The target was a Kazal-type serine protease inhibitor family protein from Hyphomicrobium, possibly a single domain of it. Its site consisted mostly of loop, a short stretch that offered exposed backbone and small side chains between an acidic residue and a basic one.

Target sequence: MRAIARTKQSLWPAVALLLLATGPAAAQSGEGQACGGIDGPSCSVGFFCETEHAQCGEANPEGTCVLRTEACTRIYQPVCGCDGKTYANDCERIAAAARKDHDGECKS

Starting minibinder, 79 residues: GVKEHRREGNKDIFYYEDGSILIIERLDDGYEAHLVMFNGEEFYAPYPASLSFEEVFRRAHRSVELLAPEIRRELRKQQ

The predicted pose of the binder on its target:
């Protein structure tokens, strides 16, 4: 029995307290890191969980965090979102936080 | 970083150390940010008139900072 733990807080608890205060509470993923899935992490602010190869109806798809920027090119390389909208390009789709159904325009 | 800032009429032009250029144009109904990145690619973002110029700059500047490393990564893939 070590009663030391209750009365020796000045030596060890301070170190443990500092580690707890700086703990890895950042549960969000940055660019290129995994995201999604059951209980999986969300992406950090400014990033979008890209699940490009998952079907639109798939529950809890896994993905990779990609940059979500407010500024996009004006190049027309259309993609169809899972929301049924045609986006002018991937940047515009990601800016709208829409998952990709397929390359090309949505069918009418 | 930004190395030089010029004002030309309704435009504020920011020159970056890496050769990128950010142009913020005040329009009747808001702003338009026009980014010319160091590789020649161009990006655009509209902003509402309700934002201050400072907020528009912060958002546009953040876009330059986010895009630059992505462009460098893409260029390395082509080598």
């Amino acid at each position: 029995m070590r009663a030391i733990a209750r009365t020796k807080q000045s030596l060890w608890p301070a170190v443990a307290l500092l580690l707890l205060a700086t703990g890895p509470a950042a549960a969000q993923s940055g660019e290129g890191q995994a995201c999604g899935g059951i209980d999986g992490p969300s992406c950090s602010v400014g990033f979008f969980c890209e699940t490009e190869h998952a079907q639109c109806g798939e529950a809890n798809p896994e993905g990779t965090c990609v940059l979500r920027t407010e500024a996009c090119t004006r190049i027309y390389q259309p993609v169809c979102g899972c929301d049924g909208k045609t986006y002018a390009n991937d940047c515009e789709r990601i800016a709208a936080a829409a998952r990709k159904d397929h390359d090309g325009e949505c069918k009418s | 970083g930004v190395k030089e800032h010029r004002r030309e009429g309704n435009k504020d032009i920011f020159y970056y150390e890496d050769g990128s250029i950010l142009i913020i144009e005040r329009l009747d109904d808001g702003y338009e940010a026009h980014l010319v990145m160091f590789n020649g690619e161009e990006f655009y973002a509209p902003y509402p008139a309700s934002l201050s110029f400072e907020e528009v700059f912060r958002r546009a500047h953040r876009s330059v900072e986010l895009l630059a490393p992505e462009i460098r990564r893409e260029l390395r893939k082509q080598q």

All structures and outcomes described here came from computation, and none was measured in an experiment.

The loop ran from target Thr69 to Arg74, with target Leu67 on a strand and Glu31 on another loop nearby. The binder faced it with its fourth and fifth strands and its helix. Each design was made from the best one so far, called the template, and compared with it.

The first design changed binder Glu42 to Met, on the fifth strand, where the glutamate only grazed target Cys72 and Thr73. Predicted affinity was essentially unchanged. Methionine brushed the same two residues just as lightly, suggesting that the negative charge here contributed little. The mutation was not kept.

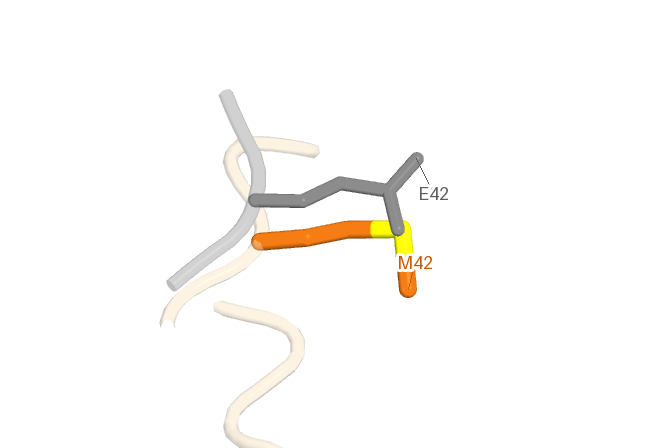
Binder Glu42 to Met, with the old side chain gray and the new one orange; target residues, blue in close-ups, were too distant to draw here. Throughout, dashed lines are the polar contacts of just the one model drawn; the text follows the consensus of the predictions, so the two can differ.

Binder Tyr44 to Ser altered a fifth-strand residue that lay against target Arg74 and made a backbone-to-backbone hydrogen bond with target Cys72. The variant was predicted to associate far less readily than the template, and it could not be placed reliably on the target. Serine has the same backbone groups, so the loss probably came from removing the ring that supported the pairing.

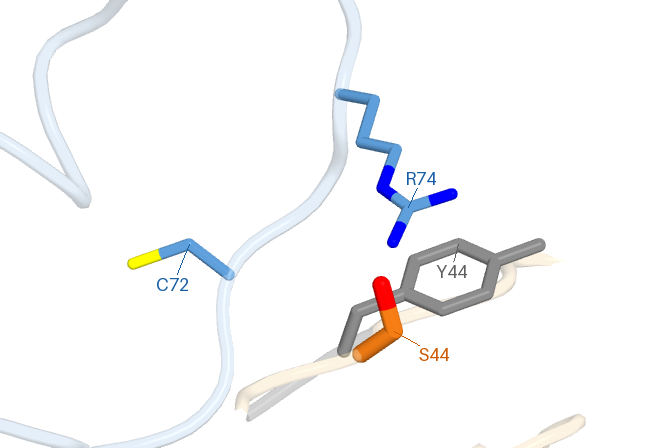
Binder Tyr44 to Ser, overlaid on the template's pose, with target Cys72 and Arg74.

The next design combined binder Ala45 to Lys with Arg62 to Glu. Ala45, on the fifth strand, touched target Ala71, while Arg62, on the helix, had no consistent partner on the target. Scoring suggested much poorer binding, and no dependable complex emerged. Lysine may have been too long for the space beside target Ala71, but its effect could not be separated from that of the charge reversal.

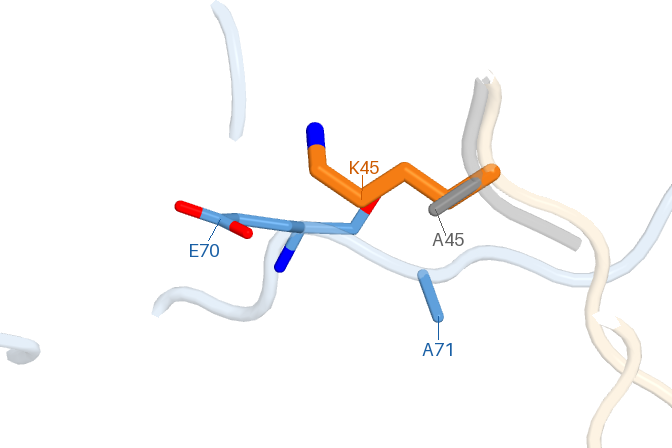
Binder Ala45 to Lys, overlaid on the template's pose, with target Glu70 and Ala71.

Binder Arg59 to Asp replaced a helix residue that rested against target Glu70. With this mutation, the binder was expected to bind much more weakly. Its position on the target became uncertain. Losing the long, positive side chain was a likely cause, and placing an acid beside the glutamate may have added repulsion.

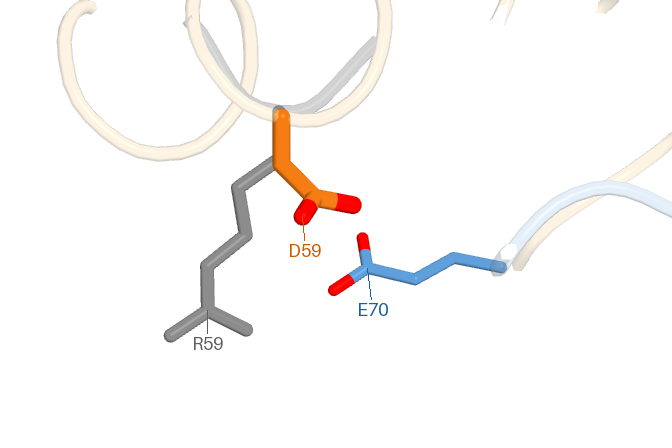
Binder Arg59 to Asp, shown in the template's pose beside target Glu70.

Binder Phe43 to Ser changed the fifth-strand residue that lay across target Ala71, Cys72 and Thr73. Predicted affinity fell sharply, and the model found no convincing arrangement for the pair. The phenyl ring had offered a broad nonpolar surface to the middle of the loop, which a small hydroxyl side chain presumably could not replace.

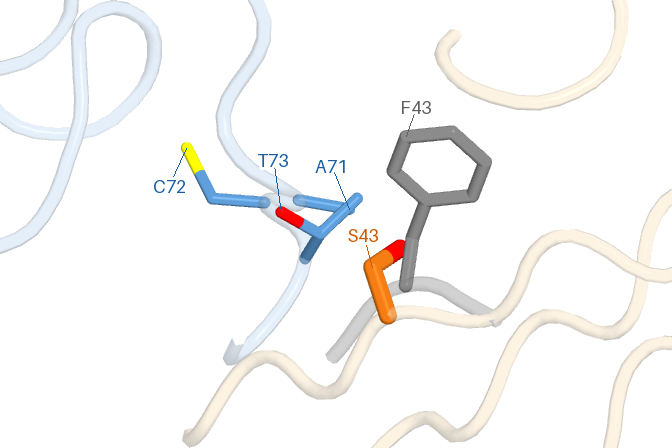
Binder Phe43 to Ser, shown in the template's pose with target Ala71, Cys72 and Thr73.

Binder Glu42 to Arg returned to the position that skimmed target Cys72 and Thr73. In the model, this variant associated far less readily than the template and had no well-defined placement. Since methionine had been tolerated, the added positive charge or the shape of arginine seemed more likely at fault than the loss of the acid. The sparse contacts did not explain so large an effect.

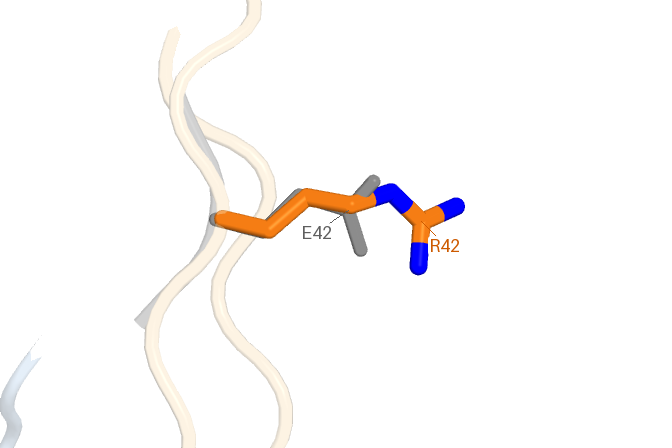
Binder Glu42 to Arg in the template's pose, with no target residue near enough to draw.

Binder Arg59 to His put an imidazole ring where arginine had met target Glu70. The calculation pointed to much poorer binding, with a complex too uncertain to show new contacts. Histidine is shorter than arginine and mostly neutral, so the result suggested that this position needed more than the absence of a negative charge.

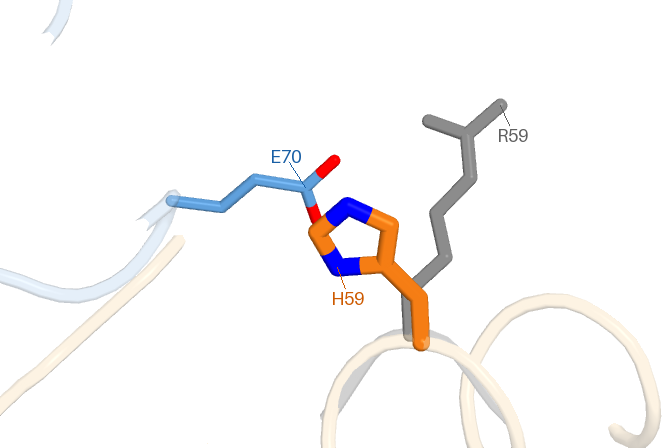
Binder Arg59 to His, overlaid on the template's pose next to target Glu70.

Binder Tyr47 to Ser shortened a fifth-strand residue that formed a hydrogen bond with target Glu70. The resulting binder was expected to hold the target far more weakly, and it took up no reliable position. Both side chains carry a hydroxyl, but serine holds it close to the backbone, probably out of reach of the glutamate.

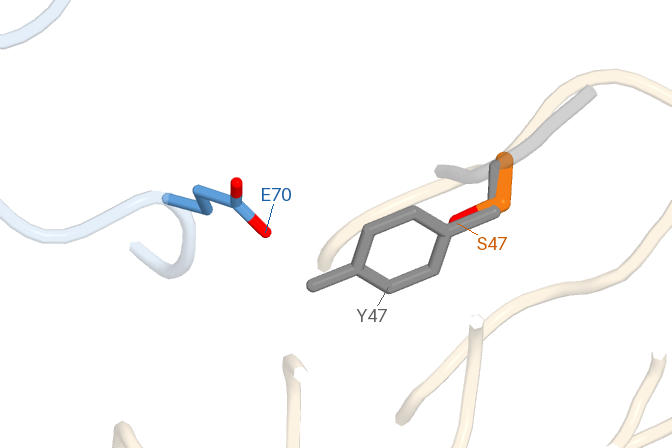
Binder Tyr47 to Ser, shown in the template's pose with target Glu70.

Binder Arg62 to Trp and Ser63 to Thr were made together on the helix. Arg62 had no lasting target contact, and Ser63 lightly touched target Thr69, Glu70 and Ala71. Computed affinity was greatly reduced, and the binding geometry was unresolved. The bulky indole or the extra methyl group of threonine might have crowded the interface, but neither was tested alone.

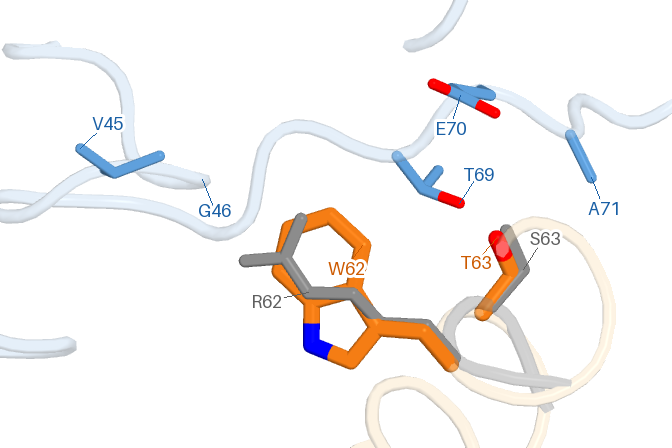
Binder Arg62 to Trp and Ser63 to Thr in the template's pose, with target Val45, Gly46, Thr69, Glu70 and Ala71.

Binder Ala45 to Phe enlarged the side chain that sat against target Ala71. The variant was predicted to associate much less readily than the template, and no trustworthy complex was obtained. A methyl group probably filled the available space already, so that a ring would have held the strand away from the loop. The earlier design containing Lys45 was consistent with this reading.

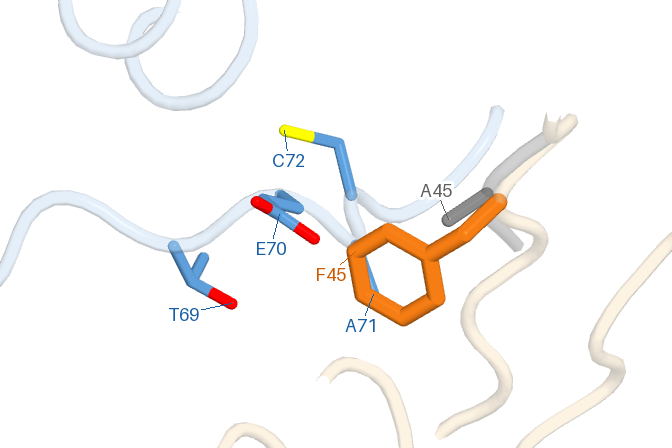
Binder Ala45 to Phe in the template's pose, with target Thr69, Glu70, Ala71 and Cys72.

Binder Tyr44 to Leu put an aliphatic side chain on the residue that paired with the backbone of target Cys72 and leaned on target Arg74. Scoring suggested poorer binding. The binder adopted a different pose, in which Leu44 had no persistent contact with the target. Together with the serine result, this implied that the flat ring or reach of tyrosine mattered, and that hydrophobicity alone was insufficient.

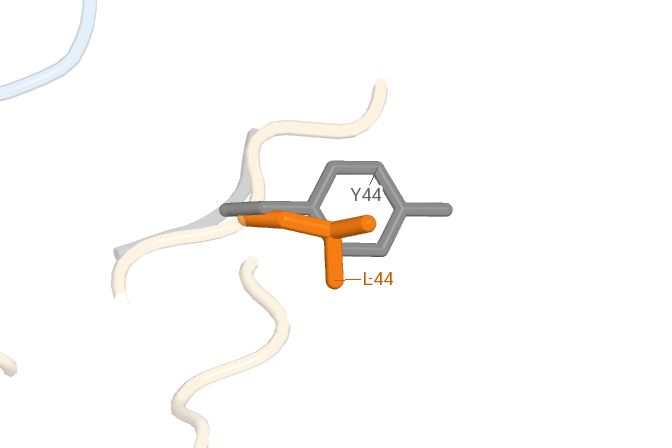
Binder Tyr44 to Leu, with the template overlaid on the variant's pose and no target residue near enough to draw.

Binder Arg59 to Ser placed a small polar residue where arginine had lain alongside target Glu70. This binder was expected to bind far less strongly, and its placement was again uncertain. Aspartate, histidine and serine had now fared alike, which pointed to a need for the length of arginine, its positive charge, or both.

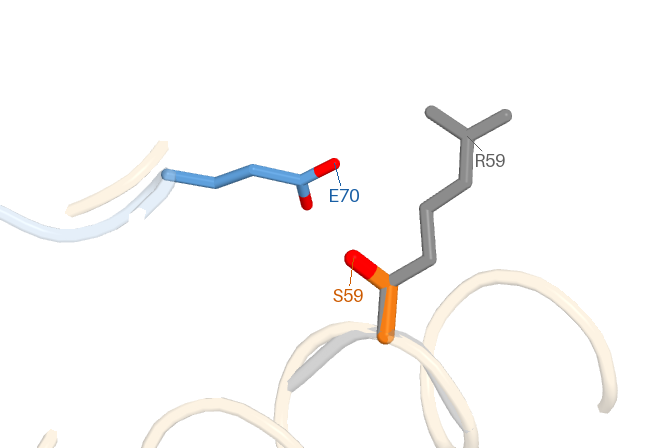
Binder Arg59 to Ser, overlaid on the template's pose beside target Glu70.

Another design paired binder Glu32 to Leu with Tyr47 to Gln. Glu32, on the fourth strand, formed a salt bridge with target Arg74, and Tyr47 was hydrogen-bonded to target Glu70. Predicted affinity dropped steeply, leaving no clear bound arrangement. Leucine cannot form the salt bridge, and glutamine may have fallen short of the glutamate, though the share of each mutation was unknown.

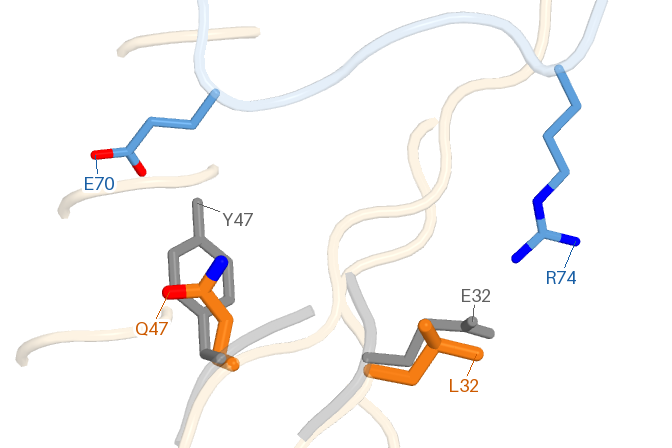
Binder Glu32 to Leu and Tyr47 to Gln in the template's pose, with target Glu70 and Arg74.

Binder Ser63 to Tyr introduced an aromatic ring at the helix position that just reached target Thr69, Glu70 and Ala71. As modelled, the variant associated far less readily than the template and lacked a settled pose. The light contact made by serine did not necessarily mean spare room, and tyrosine probably crowded the loop.

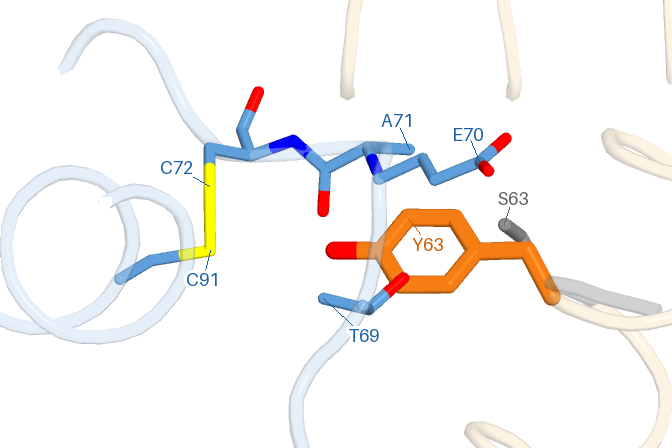
Binder Ser63 to Tyr in the template's pose, with target Thr69, Glu70, Ala71, Cys72 and Cys91.

Binder Ser63 to Trp replaced the same serine, at the edge of target Thr69, Glu70 and Ala71, with an indole. The calculation indicated much poorer binding, and no new contacts could be assigned with confidence. As with tyrosine, the simplest interpretation was that a large ring did not fit between helix and loop.

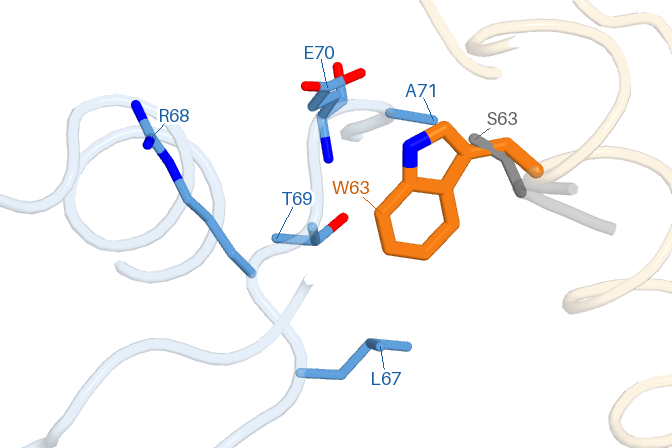
Binder Ser63 to Trp, with target Leu67, Arg68, Thr69, Glu70 and Ala71.

Binder Ser63 to Asp put a carboxylate where serine had grazed target Thr69, Glu70 and Ala71. With this mutation, the binder was expected to bind far more strongly, and it became the template. Asp63 packed against all three residues and formed hydrogen bonds to the backbone of target Glu70 and Ala71. A short carboxylate is well suited to accepting hydrogen bonds from consecutive backbone NH groups, and this apparently outweighed its closeness to the negative side chain of target Glu70.

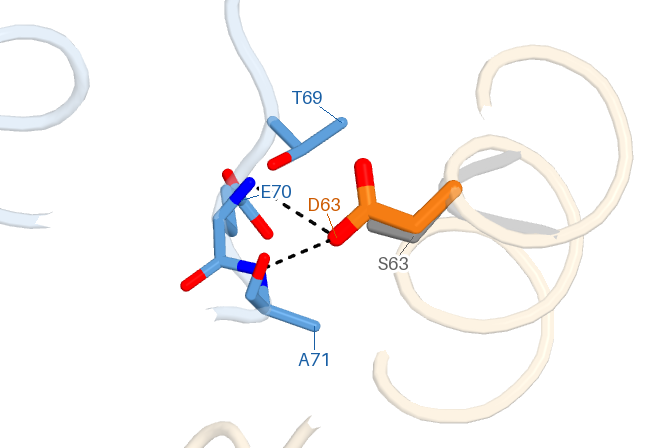
Binder Ser63 to Asp, with the preceding template overlaid on the variant's pose, beside target Thr69, Glu70 and Ala71.

On the Asp63 template, binder Leu66 to Asn was combined with binder Glu70 to Met, both on the helix. Leu66 had touched target Leu67 and Thr69, while binder Glu70 lay against target Leu67 and near the like charge of target Glu31. Predicted affinity improved, and both mutations were carried forward. Asn66 and Met70 each contacted target Leu67, and binder Arg73 regained a salt bridge with target Glu31 seen in the starting design, although Asp63 lost its packing against target Glu70 and Ala71. Relief of the repulsion near target Glu31 was a plausible reason, but neither mutation was isolated.

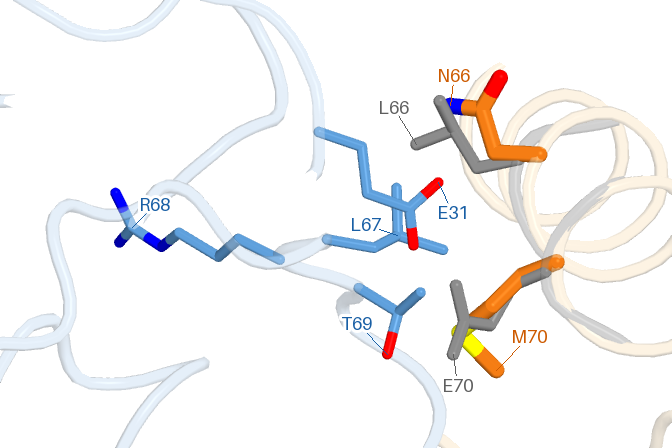
Binder Leu66 to Asn and Glu70 to Met, with target Glu31, Leu67, Arg68 and Thr69.

Binder Met70 to His changed the helix residue that now rested on target Leu67. The variant was predicted to associate more readily than the template and replaced it. His70 kept the contact with target Leu67 and also packed against target Glu31, forming a hydrogen bond with it, while Asp63 recovered its packing against target Glu70. The imidazole probably suited this mixed patch by offering a surface to the leucine and a donor to the glutamate.

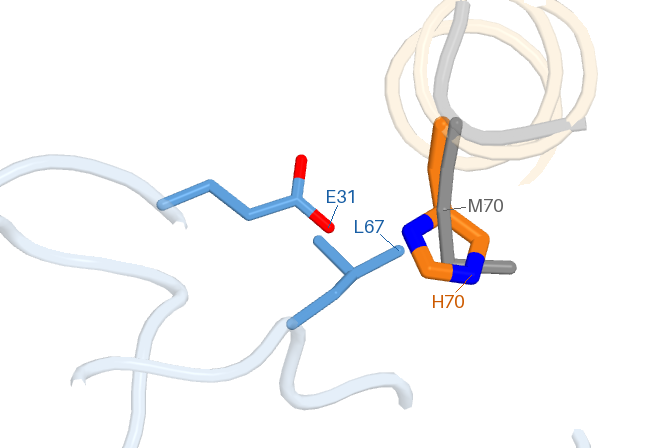
Binder Met70 to His, with target Glu31 and Leu67.

The best design overall differed from the starting binder by Ser63 to Asp, Leu66 to Asn and Glu70 to His. It was predicted to bind far better than the start, and its interface was modelled with confidence.

Final sequence: GVKEHRREGNKDIFYYEDGSILIIERLDDGYEAHLVMFNGEEFYAPYPASLSFEEVFRRAHRDVENLAPHIRRELRKQQ

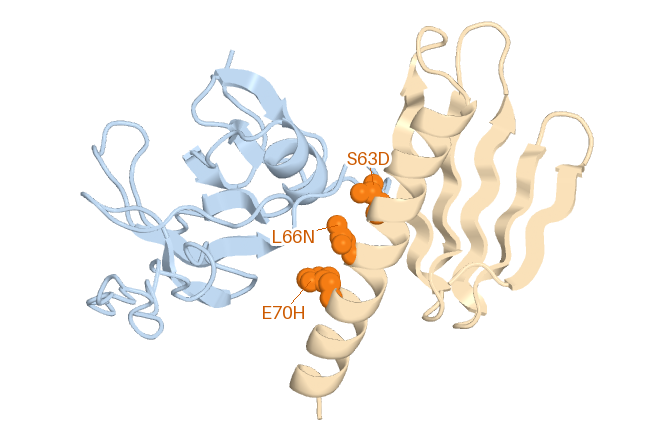
The whole final complex, with the target pale blue, the binder pale orange and the side chains that differ from the start as orange spheres.

Taken together, the predictions favored a binder that held the target loop between its strands and its helix. On the binder's strands, they favored aromatic rings at Phe43, across target Ala71 to Thr73, and at Tyr44, which lay on target Arg74 and paired with the backbone of target Cys72. A small Ala45 fitted against target Ala71, and the long hydrogen-bond donor Tyr47 reached target Glu70. Binder Leu35 also covered target Ala71 and binder Glu32 formed a salt bridge with target Arg74, although neither was varied alone.

On the binder's helix, the predictions favored a long, positive Arg59, which formed a salt bridge with target Glu70 in the final model, and a short acceptor, Asp63, facing the loop backbone. Farther along, binder Asn66, Leu67 and His70 gathered around target Leu67, while His70 and Arg73 gave target Glu31 a hydrogen-bond partner and an opposite charge. The predictions argued against bulky side chains at binder positions 45 and 63, shorter ones at 59, arginine at 42, and removal of the rings at 43, 44 or 47. Less directly, they also argued against an acid at binder position 70, next to target Glu31.